# Substitutions in an antibody Fv against ATP synthase subunit epsilon

The target is F0F1 ATP synthase subunit epsilon from Bdellovibrionales.

Target sequence: MQLSLISPDKLVFNNKAVSSIAVVSTEGCLQVLKGHAPLLTTLGKGALKFYDINKKAFSSYFVEGGYLEVSPQGNVLILAETLKD

Starting Fv sequence: VH: EVQLQESGPSLVKPSQTLSLTCSVTGDSVSSNYWSWIRKFPGNKLEYMGYIDNEGETAYHPSLKSRISITRDTSKNQHYLQLSSVTTEDTATYYCANNFTGYWGEGTLVTVSA VL: DIVLTQSPATLSVTPGDSVSLSCRASQSVDNYLHWYQQKSHESPRLLIKYAKYRASGIPSRFSGSGSGTDFTLSINSVETEDFGMYFCQQSYNDVYTFGGGTKLEIK

Here is the predicted structure of the unmutated complex.
């Protein structure tokens, strides 16, 4: 599963290999794993956490606002309005 | 706000190395992706390559043997070097953070004997 | 590399018309497709990122759609400032490529 993370002023990364993504949507907490159905949702205020396969470690960001999209191919795009480490 | 400015020679002779500098203000060169893109006569764009926030590069395969993109974090600059130029390398060269929409004004480089 | 084919090559319209520009990829690029505008003597300007998300400051008359291999940029009610070149660009793999462009010109 690949994750791309974008903010208005920064491309944080493109197509990072990840095994899990946890984020706060406007409708509640959301976890995305391999095989997740296509989805488009808006982001609330909270932590974005993901497991980086290549670094074998979790990474975390604070996100407020924006979008999360799971494509039909199962790739995940996060366009954050506000992003902090 | 982020601002980008290209600098370097406007005329280069064939077989020489084209060297351009991109000066970045309003952001750190180590905290983002930075790209070189060129526009040929006839309105064709080529994405030459980028350097990421970790200093890793990716290059267009047609240029891979002749291109180098580097950075200097202390000067907040990144650089393009293109060796063994020919007249086919005549183009307007842009530095950009193209995913966030920040582009330099571009610099025309003519390769001519 | 991934070839992006833009059509039409030239599109002549009157201000106020609504138009659609096509970009077709030689293989799937998922939603990793971006749209740029370039007016004469200006740097390219990002319009749409990741198929459908407007860049900051882009008027709502610009919209993007599509996924996989077929993508469309739509301009609802073209204004005189919109004339110029339009390019698509993919970032699906390490070899980013641009389309050949569509010229939007006044009729």
């Amino acid at each position: 599963m690949q994750l791309s993370l974008i903010s208005p002023d920064k491309l944080v990364f493109n197509n990072k290999a990840v095994s899990s993504i946890a984020v706060v949507s406007t409708e509640g907490c959301l976890q995305v794993l391999k095989g997740h159905a296509p989805l488009l949702t808006t982001l609330g205020k909270g932590a974005l956490k993901f497991y980086d396969i290549n670094k074998k470690a979790f990474s975390s960001y604070f996100v407020e606002g924006g979008y999360l999209e799971v494509s039909p191919q199962g790739n995940v795009l996060i366009l954050a309005e506000t992003l902090k480490d | 706000e982020v601002q980008l400015q290209e600098s370097g020679p406007s005329l280069v002779k064939p077989s020489q190395t084209l060297s351009l500098t991109c000066s970045v203000t309003g952001d750190s060169v180590s905290s983002n992706y930075w790209s070189w893109i060129r526009k040929f006569p006839g309105n064709k764009l080529e994405y030459m390559g980028y350097i990421d926030n970790e200093g890793e590069t990716a290059y267009h395969p047609s240029l891979k043997s002749r291109i180098s993109i580097t950075r200097d974090t202390s000067k907040n600059q990144h650089y393009l070097q293109l060796s063994s130029v020919t007249t086919e390398d005549t183009a307007t060269y842009y530095c950009a953070n193209n995913f966030t929409g920040y582009w330099g004004e571009g610099t025309l480089v003519t390769v001519s004997a | 590399d991934i070839v992006l084919t833009q059509s039409p090559a030239t599109l002549s319209v009157t201000p106020g018309d609504s138009v659609s520009l096509s970009c077709r990829a030689s293989q799937s690029v998922d939603n990793y497709l971006h749209w740029y505008q370039q007016k004469s003597h200006e740097s390219p300007r990002l319009l749409i990122k990741y198929a459908k998300y407007r860049a900051s400051g882009i008027p709502s008359r610009f919209s993007g759609s599509g996924s996989g291999t077929d993508f469309t940029l739509s301009i609802n009610s073209v204004e005189t400032e919109d004339f110029g070149m339009y390019f698509c660009q993919q970032s699906y793999n390490d070899v980013y490529t641009f389309g050949g462009g569509t010229k939007l010109e006044i009729k």

All structures and changes in binding described here are predictions, not measurements.

## The LC edge and HC CDR3

The first trial puts glutamine in place of LC Ser28 (LC and HC are the binder's light and heavy chains, each numbered sequentially). Compared with the starting design, which serves as the baseline, this binder shows essentially no change in predicted affinity. Serine only grazes target Gln73, and the longer glutamine rests against it without evident benefit. Ser28 stays.

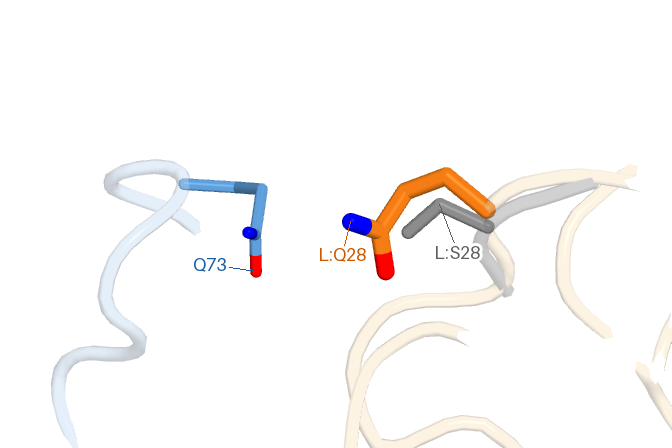
Glutamine (orange) in place of LC Ser28 (gray), with target Gln73 in blue. Dashes in these pictures mark polar contacts in a single prediction; the text follows the consensus of the predictions, so the two can differ.

Carrying asparagine in place of HC Thr100, the binder is predicted to interact more strongly than the baseline. Asparagine keeps threonine's contacts with target Asp9 and Lys10 and adds hydrogen bonds to the target backbone at Ser7, Pro8, Lys10 and Leu11. Its amide, both donor and acceptor, probably suits this exposed turn. HC Tyr102 also meets target Asp9, and the LC Ser91 backbone bonds to target Asn15. The substitution joins the baseline.

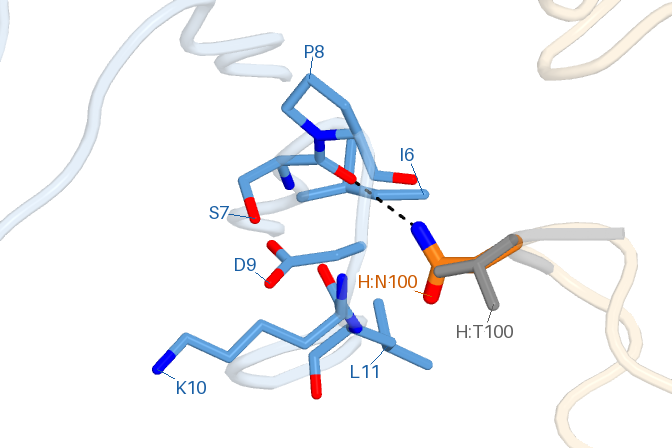
Asparagine in place of HC Thr100, with target residues Ile6 through Leu11.

With valine in place of HC Asn97, computed affinity is diminished versus the baseline. Asparagine lightly brushes target Leu11, whereas valine makes no persistent contact. HC Asn98 now meets Leu11, but hydrogen bonds to the target backbone disappear from HC Asn32 (to Asp9 and Leu11) and HC Asn100 (to Ser7). Asn97 may help position these residues, and it is kept.

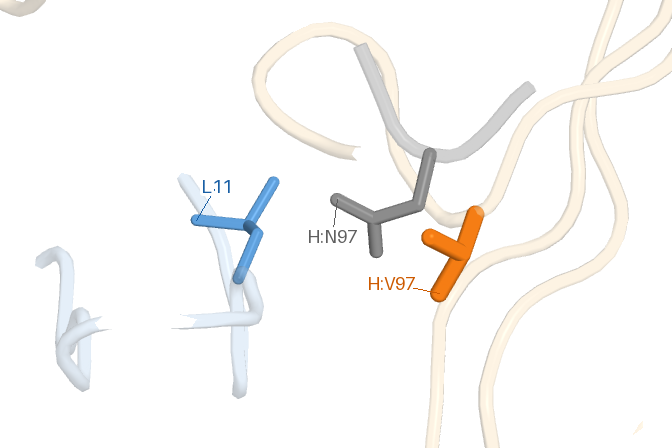
Valine in place of HC Asn97, with target Leu11.

## The LC against the target's strands

The next trial evaluates arginine in place of LC Tyr50. This binder is expected to bind far more weakly than the baseline. Tyrosine lies against target Ile6 and Leu77 and hydrogen-bonds to Asn14. The variant cannot be placed reliably, so its contacts are unknown, but a charged group plausibly suits this nonpolar patch poorly. Tyr50 remains.

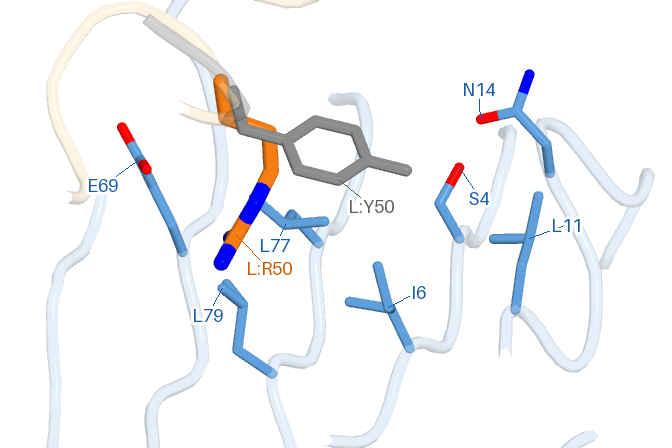
Arginine in place of LC Tyr50, overlaid on the baseline pose with target Ile6, Asn14 and Leu77.

In the variant with proline in place of LC Tyr53, modelled recognition of the target is much poorer than in the baseline. Tyrosine covers target Tyr67, Leu77 and Leu79 and hydrogen-bonds to Glu69. No dependable binding arrangement emerges for proline, which lacks both the aromatic surface and the hydroxyl and may also distort the loop. Tyr53 is retained.

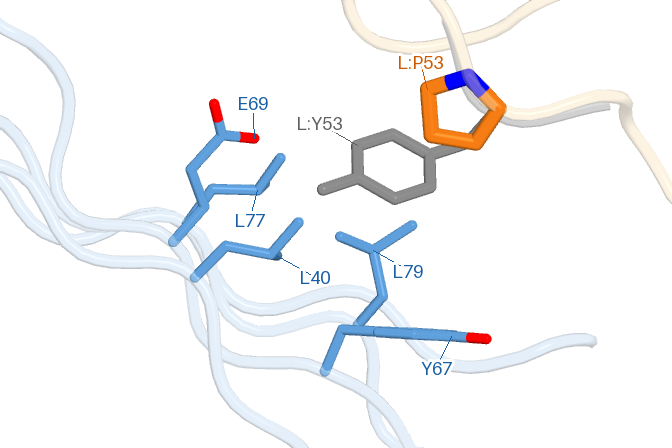
Proline in place of LC Tyr53, overlaid on the baseline pose with target Tyr67, Glu69, Leu77 and Leu79.

In comparison to the baseline, the binder carrying arginine in place of LC Tyr32 shows a large gain in predicted affinity. Both residues hydrogen-bond to target Ser4 and Asn15. Arginine gives up the ring's packing against target Asn14 and Asn15 but bonds to the Val76 backbone, while LC Tyr50 loses its bond to Asn14. The reach and hydrogen-bond donors of arginine apparently outweigh these losses. This variant becomes the baseline.

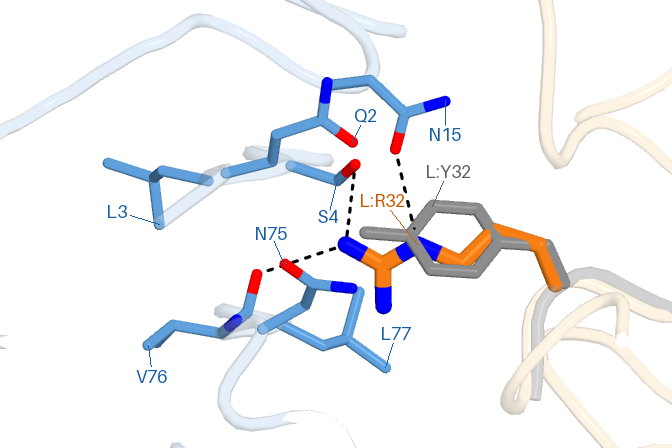
Arginine in place of LC Tyr32, with target Ser4, Asn15 and Val76.

## The CDR1 margins of both chains

Carrying aspartate in place of HC Ser31, the binder forms a weaker predicted interaction than the baseline. Serine's glancing contact with target Lys10 becomes a salt bridge, so the contacts alone do not explain the result. The cost of stripping water from the charges may exceed the return from pairing them. Ser31 stays.

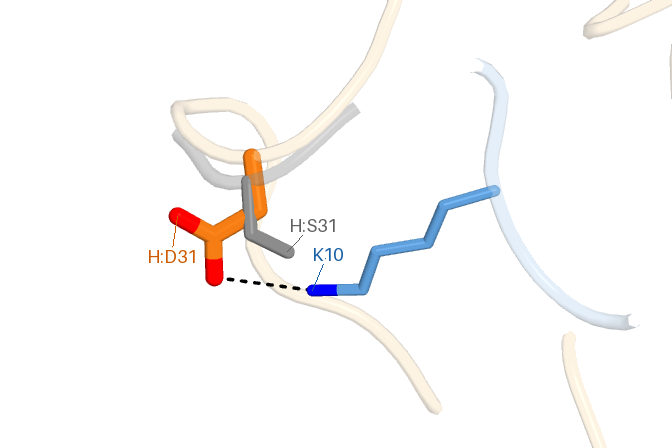
Aspartate in place of HC Ser31, with target Lys10.

With isoleucine in place of LC Asn31, computed affinity is sharply diminished versus the baseline. Asparagine only skims target Glu69, Ser71 and Leu77, yet the variant has no trustworthy docked position. Such light contacts do not account for so large a loss. The substitution is dropped.

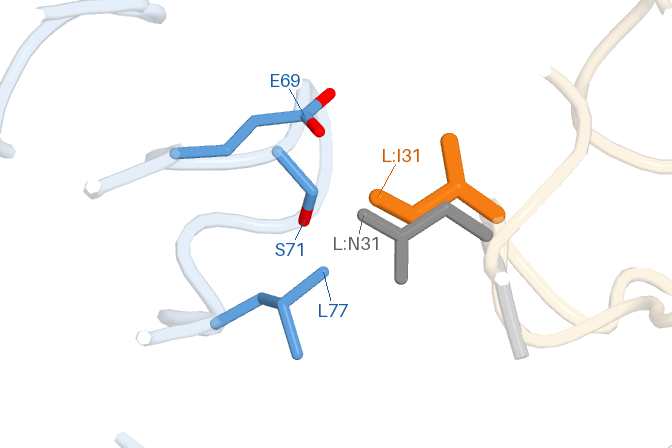
Isoleucine in place of LC Asn31, overlaid on the baseline pose with target Glu69, Ser71 and Leu77.

The next trial evaluates tyrosine in place of LC Asn31. This binder is predicted to bind far more weakly than the baseline, and its placement on the target is likewise uncertain. The space beside target Glu69, Ser71 and Leu77 may call for asparagine's particular shape and polarity. The baseline is unchanged.

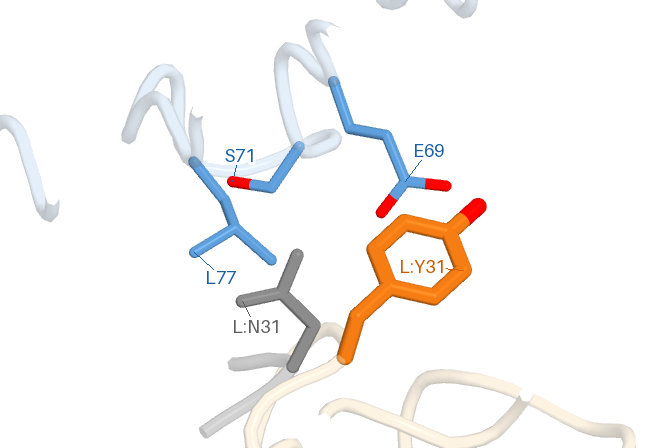
Tyrosine in place of LC Asn31, with target Glu69, Ser71 and Leu77.

## HC CDR3 at the target's turn

In the variant with arginine in place of HC Asn100, modelled recognition is much poorer than in the baseline. Arginine still lies against target Asp9 and Lys10, but asparagine's backbone network gives way to a bond with the Asp9 backbone. HC Asn32 loses its bond to Asp9, HC Tyr102 its contact there, and HC Asn53 its bond to the target Val12 backbone, although LC Tyr50 regains target Asn14. Arginine seems too long for this turn, and Asn100 is kept.

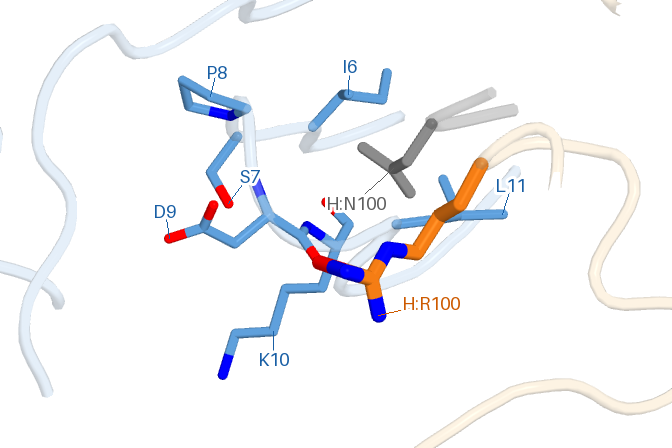
Arginine in place of HC Asn100, with target residues Ile6 through Leu11.

Compared with the baseline, the binder carrying lysine in place of HC Phe99 shows a large loss of predicted affinity. Phenylalanine rests on target Leu11. Lysine touches Ile6 and Lys10 as well and bonds to the Ser7 and Asp9 backbones, but HC Asn100 and HC Asn32 lose their respective bonds there, and Asn100 its packing against Lys10. Lysine may compete with these asparagines while bringing charge into a nonpolar site. Phe99 remains.

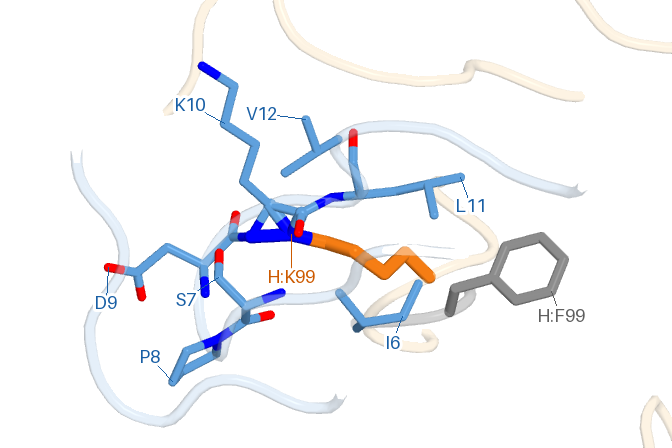
Lysine in place of HC Phe99, with target residues Ile6 through Val12.

Carrying tryptophan in place of HC Phe99, the binder is expected to interact far more weakly than the baseline. Contact with target Leu11 persists, and LC Tyr50 picks up target Ser4 and Asn14. However, bonds to the target backbone vanish from HC Asn32 (to Asp9 and Leu11) and HC Asn53 (to Val12). The larger ring probably displaces the adjacent loops, and it is not carried forward.

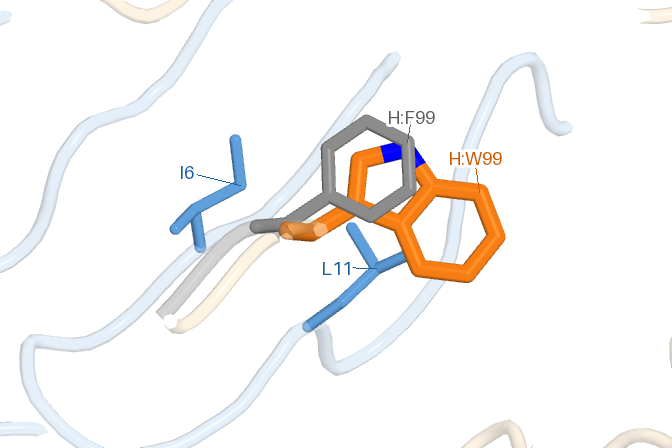
Tryptophan in place of HC Phe99, with target Ile6 and Leu11.

## The CDR1 loops beside the strands and turn

With serine in place of LC Asn31, computed affinity is greatly diminished versus the baseline. Serine still grazes target Glu69 and Leu77, and LC Asp30 settles against target Ser71. Across the interface, HC Asn32 loses its bond to target Asp9, and HC Asn100 those to Ser7 and Pro8. Since a small polar residue also fares poorly, bulk alone cannot explain this position. Asn31 may help set the binder's orientation, and it stays.

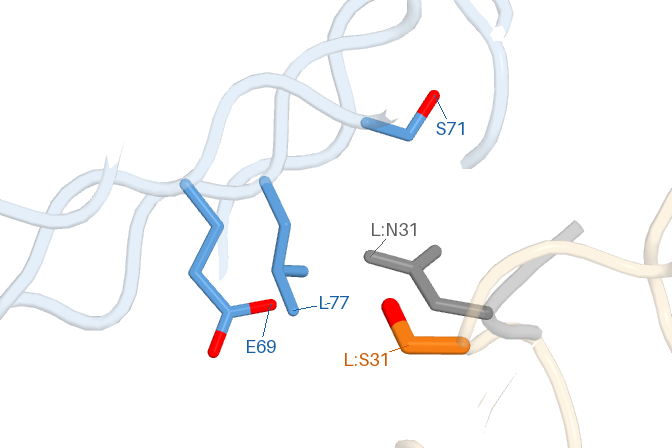
Serine in place of LC Asn31, with target Glu69, Ser71 and Leu77.

The next trial evaluates glutamate in place of HC Asn32. This binder is predicted to bind much more weakly than the baseline. Contact with target Lys10 survives, but the bonds to the Asp9 and Leu11 backbones do not, nor do those from HC Asn100 to target Ser7, Pro8 and Leu11. A carboxylate cannot donate hydrogen bonds to backbone carbonyls, which likely unsettles the network. Asn32 is retained, although the variant restores the bond from LC Tyr50 to target Asn14.

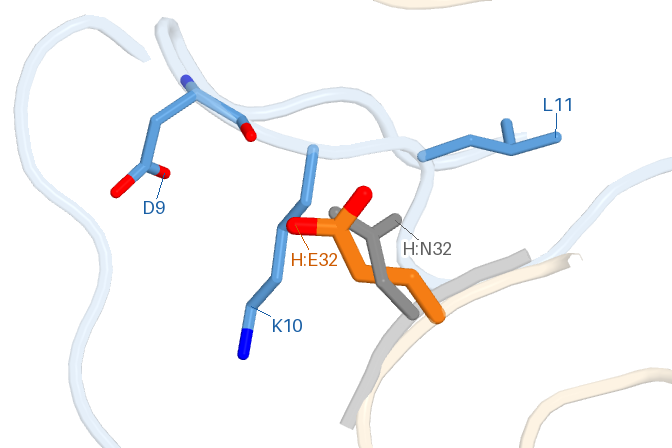
Glutamate in place of HC Asn32, with target Asp9, Lys10 and Leu11.

In the variant with phenylalanine in place of HC Tyr33, modelled recognition is improved over the baseline. The ring stays against target Leu11 but gives up contact with Phe13 and a hydrogen bond to the Asn14 backbone. These losses do not explain the gain, though the hydroxyl may have been costly to bury. The substitution is adopted.

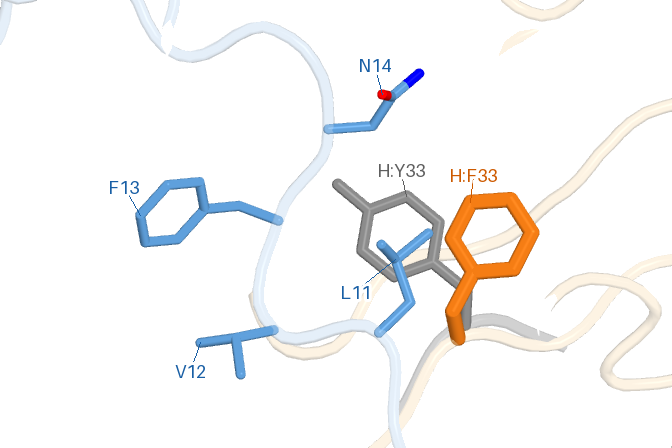
Phenylalanine in place of HC Tyr33, with target residues Leu11 through Asn14.

## The whole interface

The best design carries asparagine in place of HC Thr100, arginine in place of LC Tyr32 and phenylalanine in place of HC Tyr33. It is predicted to bind far more strongly than the starting Fv, with a confidently modelled interface.

Final Fv sequence: VH: EVQLQESGPSLVKPSQTLSLTCSVTGDSVSSNFWSWIRKFPGNKLEYMGYIDNEGETAYHPSLKSRISITRDTSKNQHYLQLSSVTTEDTATYYCANNFNGYWGEGTLVTVSA VL: DIVLTQSPATLSVTPGDSVSLSCRASQSVDNRLHWYQQKSHESPRLLIKYAKYRASGIPSRFSGSGSGTDFTLSINSVETEDFGMYFCQQSYNDVYTFGGGTKLEIK

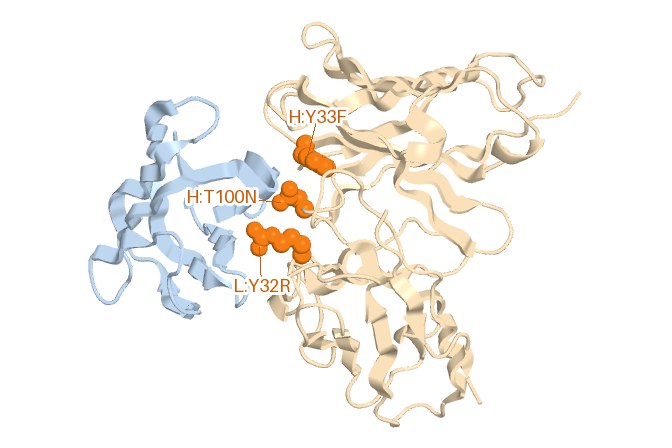
The final complex, with the target in pale blue, the binder in pale orange and the substituted side chains as orange spheres.

At the target's Ser7 to Leu11 turn, the predictions favor short, neutral amides that bond to backbone, namely HC Asn32 and HC Asn100, with phenylalanines at HC 33 and HC 99 covering target Leu11. On the strands, they favor LC Tyr50 and LC Tyr53 over the nonpolar patch formed by target Ile6, Tyr67, Leu77 and Leu79. They also favor a long donor, LC Arg32, reaching target Ser4, Asn15 and the Val76 backbone. Salt bridges from HC Glu54 to target Lys55 and from LC Lys52 to target Glu69 persist but are untested.

The predictions disfavor the charged residues tried around the turn, a larger ring at HC 99, and replacement of LC Asn31 or HC Asn97, however slight their contacts appear. A new contact is a poor guide on its own, particularly when it comes at the expense of hydrogen bonds to the target backbone.